User: The site I'm looking at features a phenylalanine on a helix, next to a glycine-rich loop. The target is a GCN5-related N-acetyl-transferase from Agrococcus jejuensis.

Target: MRSHPSPPDGTTDAADSRQPLVSRRAPPYPGCMSESPEVEIVDAAEQGRFELRVGGELVSFVDYADHDGRRAFPHTQTYPEFGGRGYGTQVVRAALDEAVAAGRSVVPSCPFVRAVVQQHPAEYGALVA

Starting minibinder: SREFMKRFFKENPNLNPGQVGDLLYGEIVRYGFTLEDVEKNPKLKKLYEKFNKLVKELAKDSKNKDKLKEKIIDVYDEFEKALKELKKELQ

This is the structural model for those sequences.
Amino acid sequence: MRSHPSPPDGTTDAADSRQPLVSRRAPPYPGCMSESPEVEIVDAAEQGRFELRVGGELVSFVDYADHDGRRAFPHTQTYPEFGGRGYGTQVVRAALDEAVAAGRSVVPSCPFVRAVVQQHPAEYGALVA
Amino acid sequence: SREFMKRFFKENPNLNPGQVGDLLYGEIVRYGFTLEDVEKNPKLKKLYEKFNKLVKELAKDSKNKDKLKEKIIDVYDEFEKALKELKKELQ
């Protein structure tokens, strides 16, 4: 008959409440300075990708597209000035860890995503079956 | 192993050089180590730096790409063997 009143608004806006999946100081890489930069990984759903940022700067990402009940990962990027520091593997592993937790089927279209799955088959092999 | 890197190069003819460098990080994690462990081990540090130097050379559109890929595969294999030996020493 009559609708119930809305509950009190105690929730944050999606734009204001975006939370990183990972937030930590990066481990030092060989040849790096003593202080490790802050690394954050977010699911940037508006862009359809997982993003890794270092000190707020976009460093690496993995695109995703959902189709026919499967999550495809067709493209990844690590900007060249940040290569060899593990960031591409970290953002891809974050996306795959989310797929495991969500029970997703995955299509590793990008060769780099496929390589990460092959390096870690106990963790991710079932995603592709 | 060598076959993993050979397959990656075959499947990825238009390389993203940053991603090639990040594959070596994947091996570090697979053996249960950190980048700090690599920094503290002179052999691992030297191989890690050599690997990344070769990858940067490959990215510069070198005329000797096949030879550079073979060197990269050799260093990758040598790095993995060094990780395996380190893990064995700590058991």
């Amino acid at each position: 008959m009559r609708s119930h009143p809305s509950p009190p608004d105690g929730t944050t806006d999606a734009a204001d409440s975006r939370q990183p999946l990972v937030s930590r100081r990066a481990p030092p890489y060989p040849g790096c300075m003593s202080e490790s930069p802050e690394v954050e990984i977010v699911d940037a759903a508006e862009q359809g990708r997982f993003e890794l940022r270092v000190g707020g700067e976009l460093v690496s990402f993995v695109d995703y597209a959902d189709h026919d009940g499967r999550r495809a990962f067709p493209h990844t990027q690590t900007y060249p000035e940040f290569g060899g520091r593990g960031y591409g593997t970290q953002v891809v592993r974050a996306a795959l860890d989310e797929a495991v937790a969500a029970g997703r089927s995955v299509v590793p279209s990008c060769p780099f995503v496929r390589a990460v799955v092959q390096q870690h088959p106990a963790e991710y092999g079932a995603l592709v079956a | 192993s060598r076959e993993f890197m050979k397959r990656f190069f075959k499947e990825n003819p238009n390389l993203n050089p940053g991603q090639v460098g990040d594959l070596l990080y994947g091996e570090i994690v697979r053996y249960g180590f950190t980048l700090e462990d690599v920094e503290k081990n002179p052999k691992l540090k030297k191989l890690y730096e050599k690997f990344n130097k070769l990858v940067k050379e490959l990215a510069k559109d070198s005329k000797n790409k096949d030879k550079l890929k073979e060197k990269i595969i050799d260093v990758y294999d040598e790095f993995e063997k060094a990780l395996k030996e380190l893990k064995k020493e700590l058991q």

Reply: That is the target's F112, and the loop runs from G83 to G88. All structures and binding effects here are computed, not measured. Mutated residues are the binder's, their partners are the target's, and each variant is compared with the best design so far.

User: In helix 2, Q19 hydrogen-bonds to T76 and D22 to the loop's backbone, and both touch F112. Would Q19D+D22E leave binding unaffected?

Reply: Yes, essentially, by prediction, so neither is kept. D19 adds a bond to T78's backbone and E22 reaches Y87's, but losses elsewhere may offset that.

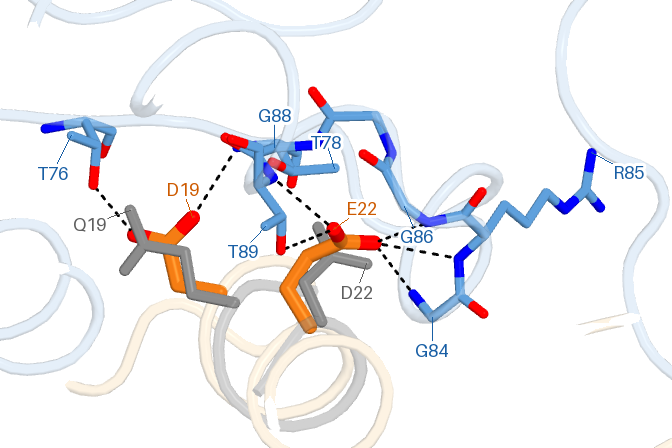
Q19D+D22E by T76, T78 and G84–T89, with old side chains gray, new ones orange and target residues blue. The close-ups each come from a single predicted structure, whose polar contacts are dashed; the text follows the consensus of the predictions, so the two can differ.

User: L23 rests on F112, and its backbone bonds to Q119. Does L23A enhance binding?

Reply: No, predicted binding falls sharply, and no reliable complex emerges. Alanine probably leaves the aromatic ring poorly covered.

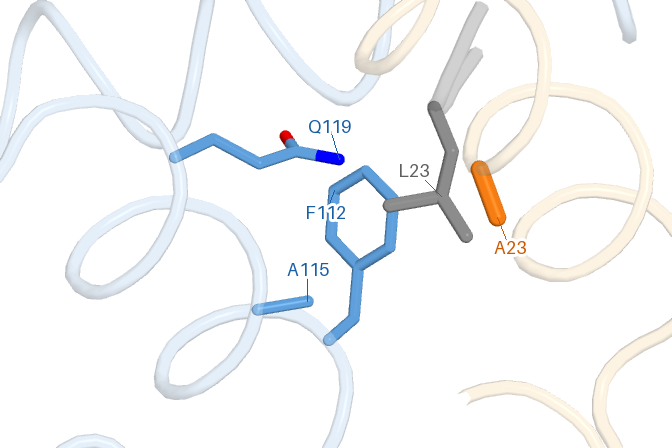
L23A near F112, A115 and Q119.

User: G26 grazes T89, Q119 and H120, while K45 brushes P30 and G31. Is binding more or less avid after G26M+K45Q?

Reply: Far less, the model suggests. M26 packs against T89, F112, A115, V116 and Q119, while Q45 has no steady partner. Methionine may crowd the interface, though the contacts don't settle it.

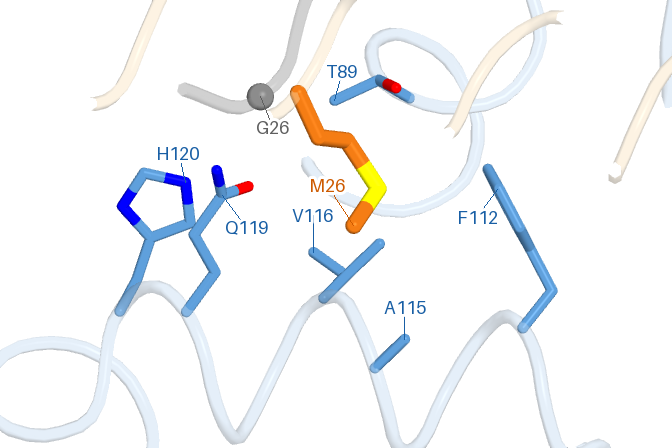
G26M among T89, F112, V116 and Q119.

User: N12 touches P111, Q19 bonds to T76, and Y76 bonds to Q119. How does N12Y+Q19F+Y76L affect the favourability of binding?

Reply: It drops steeply in the prediction, with no dependable pose. Phenylalanine cannot make Q19's side-chain hydrogen bonds, which is one possible cause.

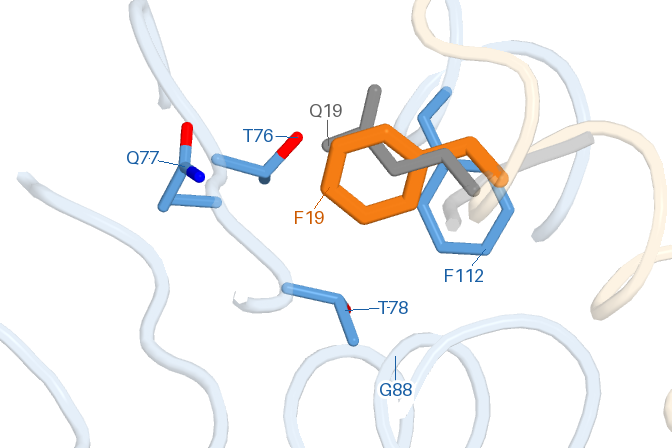
Q19F near T76, T78 and F112.

User: G21 and N52 skim G84, D22 binds the loop, and Y48 touches P30 and bonds to G84. Does G21M+D22E+Y48R+N52M leave binding unchanged?

Reply: No, predicted binding rises, and all four carry forward. M21 packs on G83, M52 on G84, R48 keeps the backbone bond, and E22 bonds to T89's side chain as well as the loop. Fuller enclosure of the loop may explain this, but no mutation earns the credit alone.

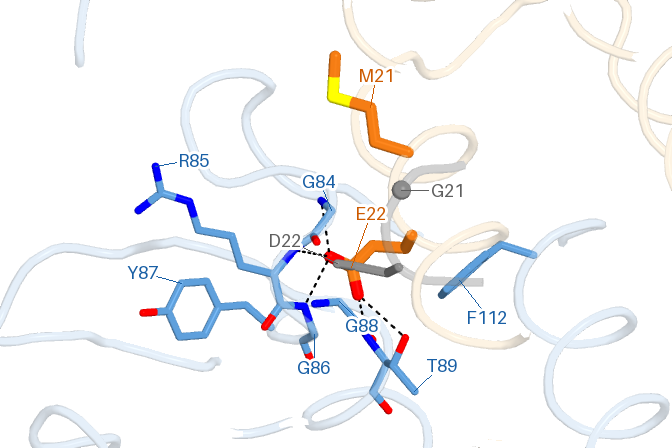
D22E and G21M beside G84–T89 and F112.

User: N16 bonds to T76 and Q77, M21 touches G83, Y25 lies over R85, G86 and T89, and E27 grazes Q119. Does N16R+M21Q+Y25D+E27K strengthen binding?

Reply: No, it is predicted to be much weaker, and the binder's placement is uncertain. Losing nonpolar cover on the loop could contribute.

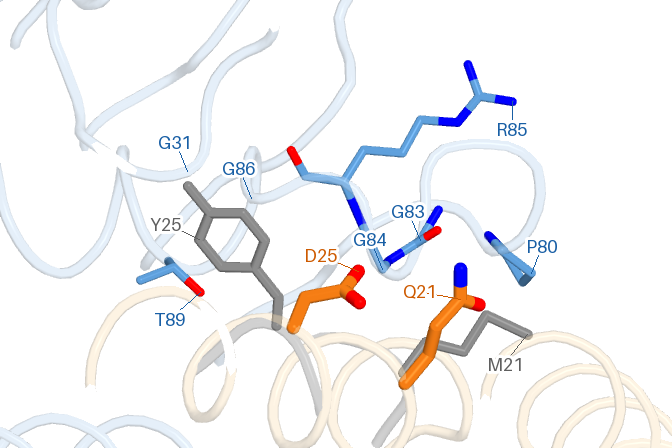
Y25D and M21Q overlaid on the earlier pose, near G83–G86 and T89.

User: F4 contacts A115 and Q119, P17 contacts P80, and N16 and Y25 sit as before. Does F4Q+N16H+P17V+Y25D bind more or less avidly?

Reply: Much less, by prediction, again without a settled pose. Both this variant and the previous one replace N16 and Y25, making those changes suspects.

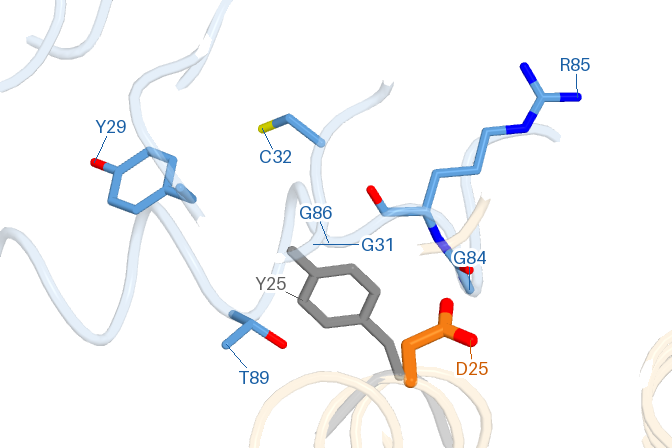
Y25D overlaid on the earlier pose, near R85, G86 and T89.

User: F4 sits on A115 and Q119, G26 and V29 skirt Q119 and H120 respectively, and L35 touches R85. How favourable is binding with F4N+G26K+V29F+L35A?

Reply: Far less favourable, as modelled, with no credible complex. Lost packing at 4 and 35, or added bulk at 26 and 29, could be responsible.

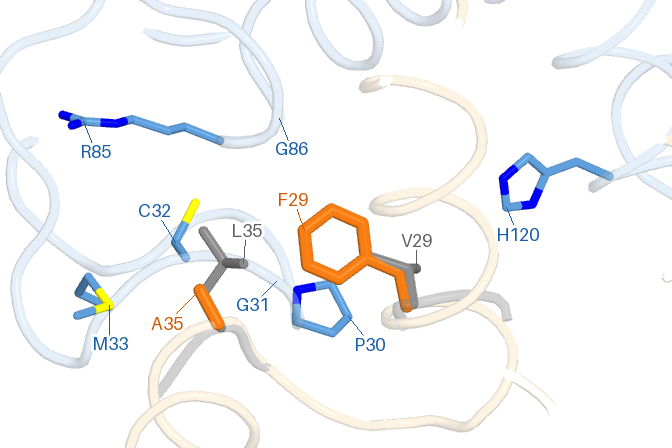
V29F and L35A overlaid on the earlier pose, near R85 and H120.

User: Q19 now bonds to T76 and T78 and touches Q77 and F112. Is binding indifferent to Q19D alone?

Reply: No, computed binding improves, and D19 stays. It bonds to T76 and T78's backbone, while the binder's E22 gains contact with T78 and Y87. The shorter side chain may let E22 settle in. Since Q19D+D22E is neutral in the starting design, context seems to matter.

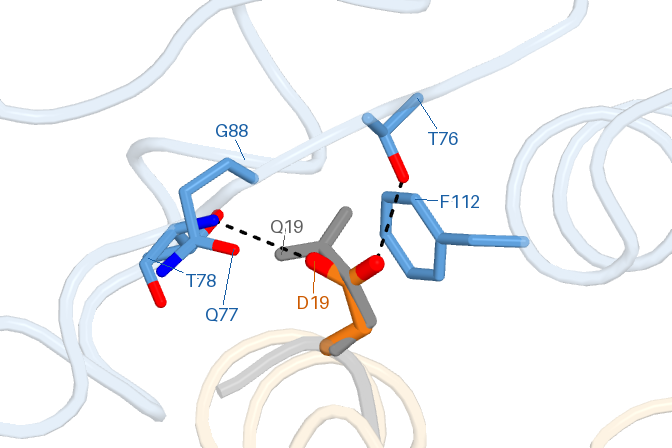
Q19D beside T76, T78 and F112.

User: F8, in helix 1, packs against P111, F112 and A115. Does F8L enhance binding?

Reply: No, the prediction is essentially unaltered, so F8 remains. Leucine only grazes P111 and the binder's F4 loses its contacts, but new packing by binder residues 16, 21 and 25 may compensate.

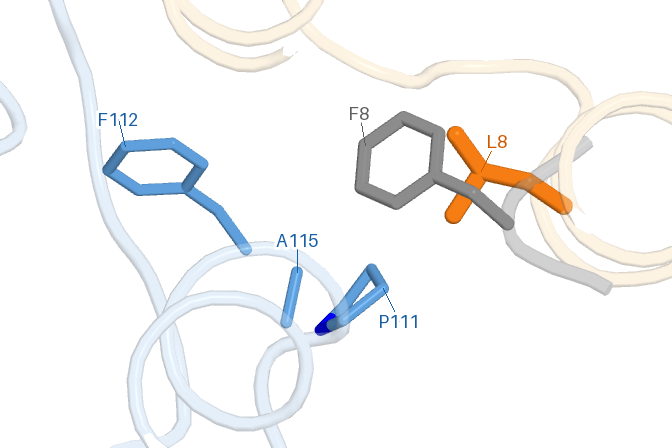
F8L near P111, F112 and A115.

User: Neither N41, in a loop, nor A82, in helix 5, steadily touches the target. Is binding tighter or looser after N41D+A82G?

Reply: Apparently neither, in the model, and the pair is dropped. Both positions stay clear of the target, which probably explains it.

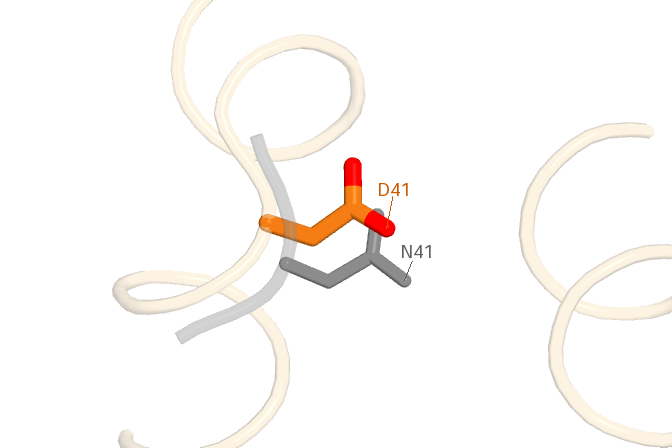
N41D, with no target residue close enough to draw.

User: L23 covers F112, G26 grazes Q119, and V29 brushes R93 and H120. What does L23A+G26S+V29D do to the favourability of binding?

Reply: It goes down, by prediction. S26 bonds to Q119 and D29 to H120, but A23 hardly reaches F112. The new bonds may soften the loss seen with L23A alone without making up for leucine.

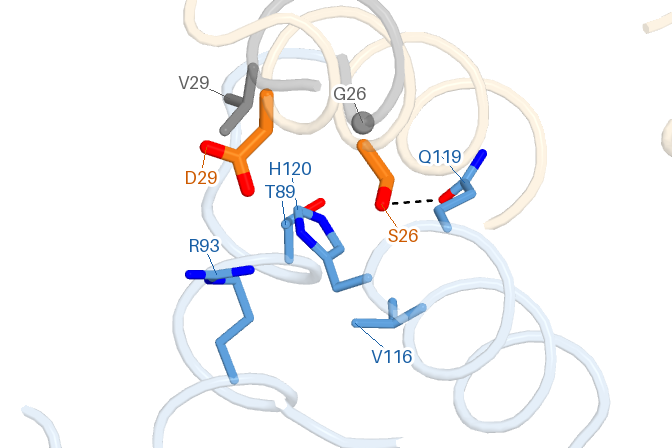
V29D and G26S near R93, Q119 and H120.

User: E22 bonds to the backbone from G84 to T89, and R48 to that of G84. Would E22Y+R48M leave binding intact?

Reply: No, expected binding plummets, and no pose is trustworthy. Tyrosine probably cannot replace a carboxylate nestled among backbone NH groups, and methionine cannot make arginine's bond.

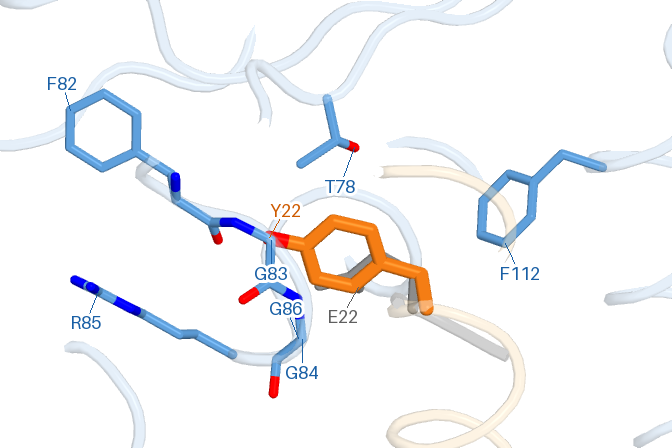
E22Y overlaid on the earlier pose, near T78, G83–G86 and F112.

User: Y25 spans R85, G86 and T89. Does Y25M improve binding?

Reply: No, predicted binding is greatly diminished. Methionine keeps R85 and G86 but loses T89. A broad, rigid ring seems to suit this loop, consistent with both Y25D variants.

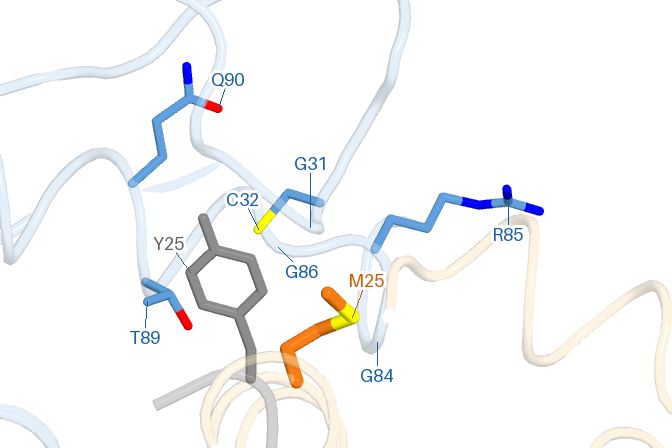
Y25M near R85, G86 and T89.

User: N12 touches P111, while N41 and F51 have no steady partners. Does N12D+N41D+F51Y bind more or less avidly?

Reply: More avidly, the model suggests, and all three are retained. D12 still touches P111 and the others remain off the target, so the contacts don't explain the gain.

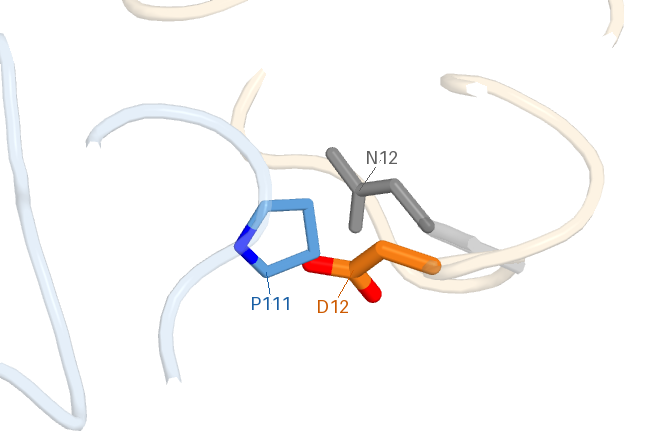
N12D beside P111.

User: L15, in the loop before helix 2, has no steady partner, and Y76 now only brushes Q119. How does L15P+Y76F affect favourability?

Reply: It goes up in the prediction, and both carry forward. Neither steadily contacts the target, but the binder's N16 regains a bond to T76's backbone. Proline may stiffen the loop that presents it, though that effect isn't isolated.

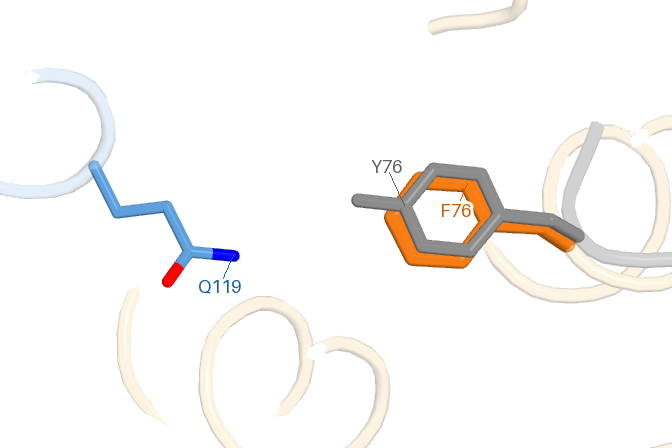
Y76F near Q119.

User: E22 holds the target's loop, V29 skims R93 and H120, and L35 touches R85. Would E22R+V29F+L35W leave binding unaffected?

Reply: No, modelled binding drops heavily, with no convincing pose. Arginine puts a positive charge where backbone NH groups should favour an anion, and the larger aromatics may also interfere.

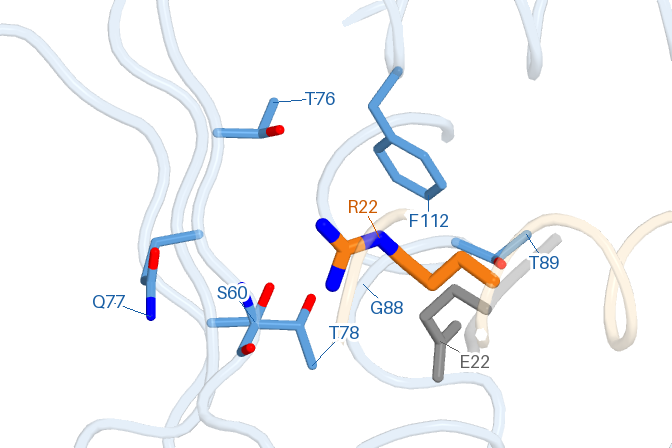
E22R overlaid on the earlier pose, near T78, G88, T89 and F112.

User: D12 touches P111, L23 packs on F112, and E36 has no steady partner. Does D12E+L23F+E36F enhance binding?

Reply: No, it is predicted to be far weaker, and the complex is poorly defined. Phenylalanine may be too large at 23, as alanine seems too small, but the other mutations cloud that reading.

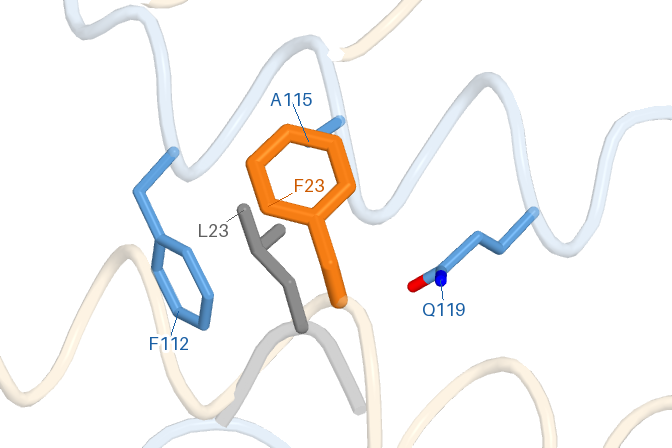
L23F overlaid on the earlier pose, near F112, A115 and Q119.

User: Which design is best overall?

Reply: The one carrying N12D+L15P+Q19D+G21M+D22E+N41D+Y48R+F51Y+N52M+Y76F. Its predicted binding is far better than the starting design's, and its interface is confidently modelled.

Final design: SREFMKRFFKEDPNPNPGDVMELLYGEIVRYGFTLEDVEKDPKLKKLREKYMKLVKELAKDSKNKDKLKEKIIDVFDEFEKALKELKKELQ

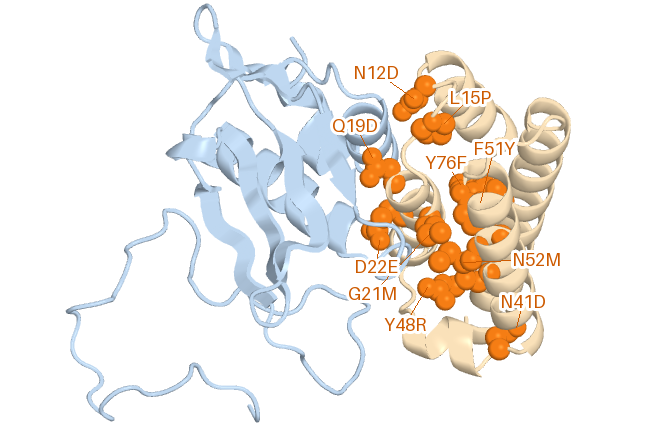
The final complex, with the target pale blue, the binder pale orange and mutated side chains as orange spheres.

User: So what does this target want from a binder?

Reply: The predictions favour a helix that presents an acidic side chain to the target's G84–T89 backbone, as E22 does. Around it, they favour aspartate at binder position 19 for T76 and T78, leucine at 23 against F112, and tyrosine at 25 across R85, G86 and T89. The binder's M21, R48 and M52 flank the loop and its N16 bonds to T76 and Q77, though their individual contributions are untested. Position 8 tolerates leucine as well as phenylalanine.

The predictions argue against shrinking L23 or giving up Y25's ring. Less certainly, because other mutations accompany them, they disfavour aromatics at 19, 22 or 23, a positive charge at 22, and long side chains at 26.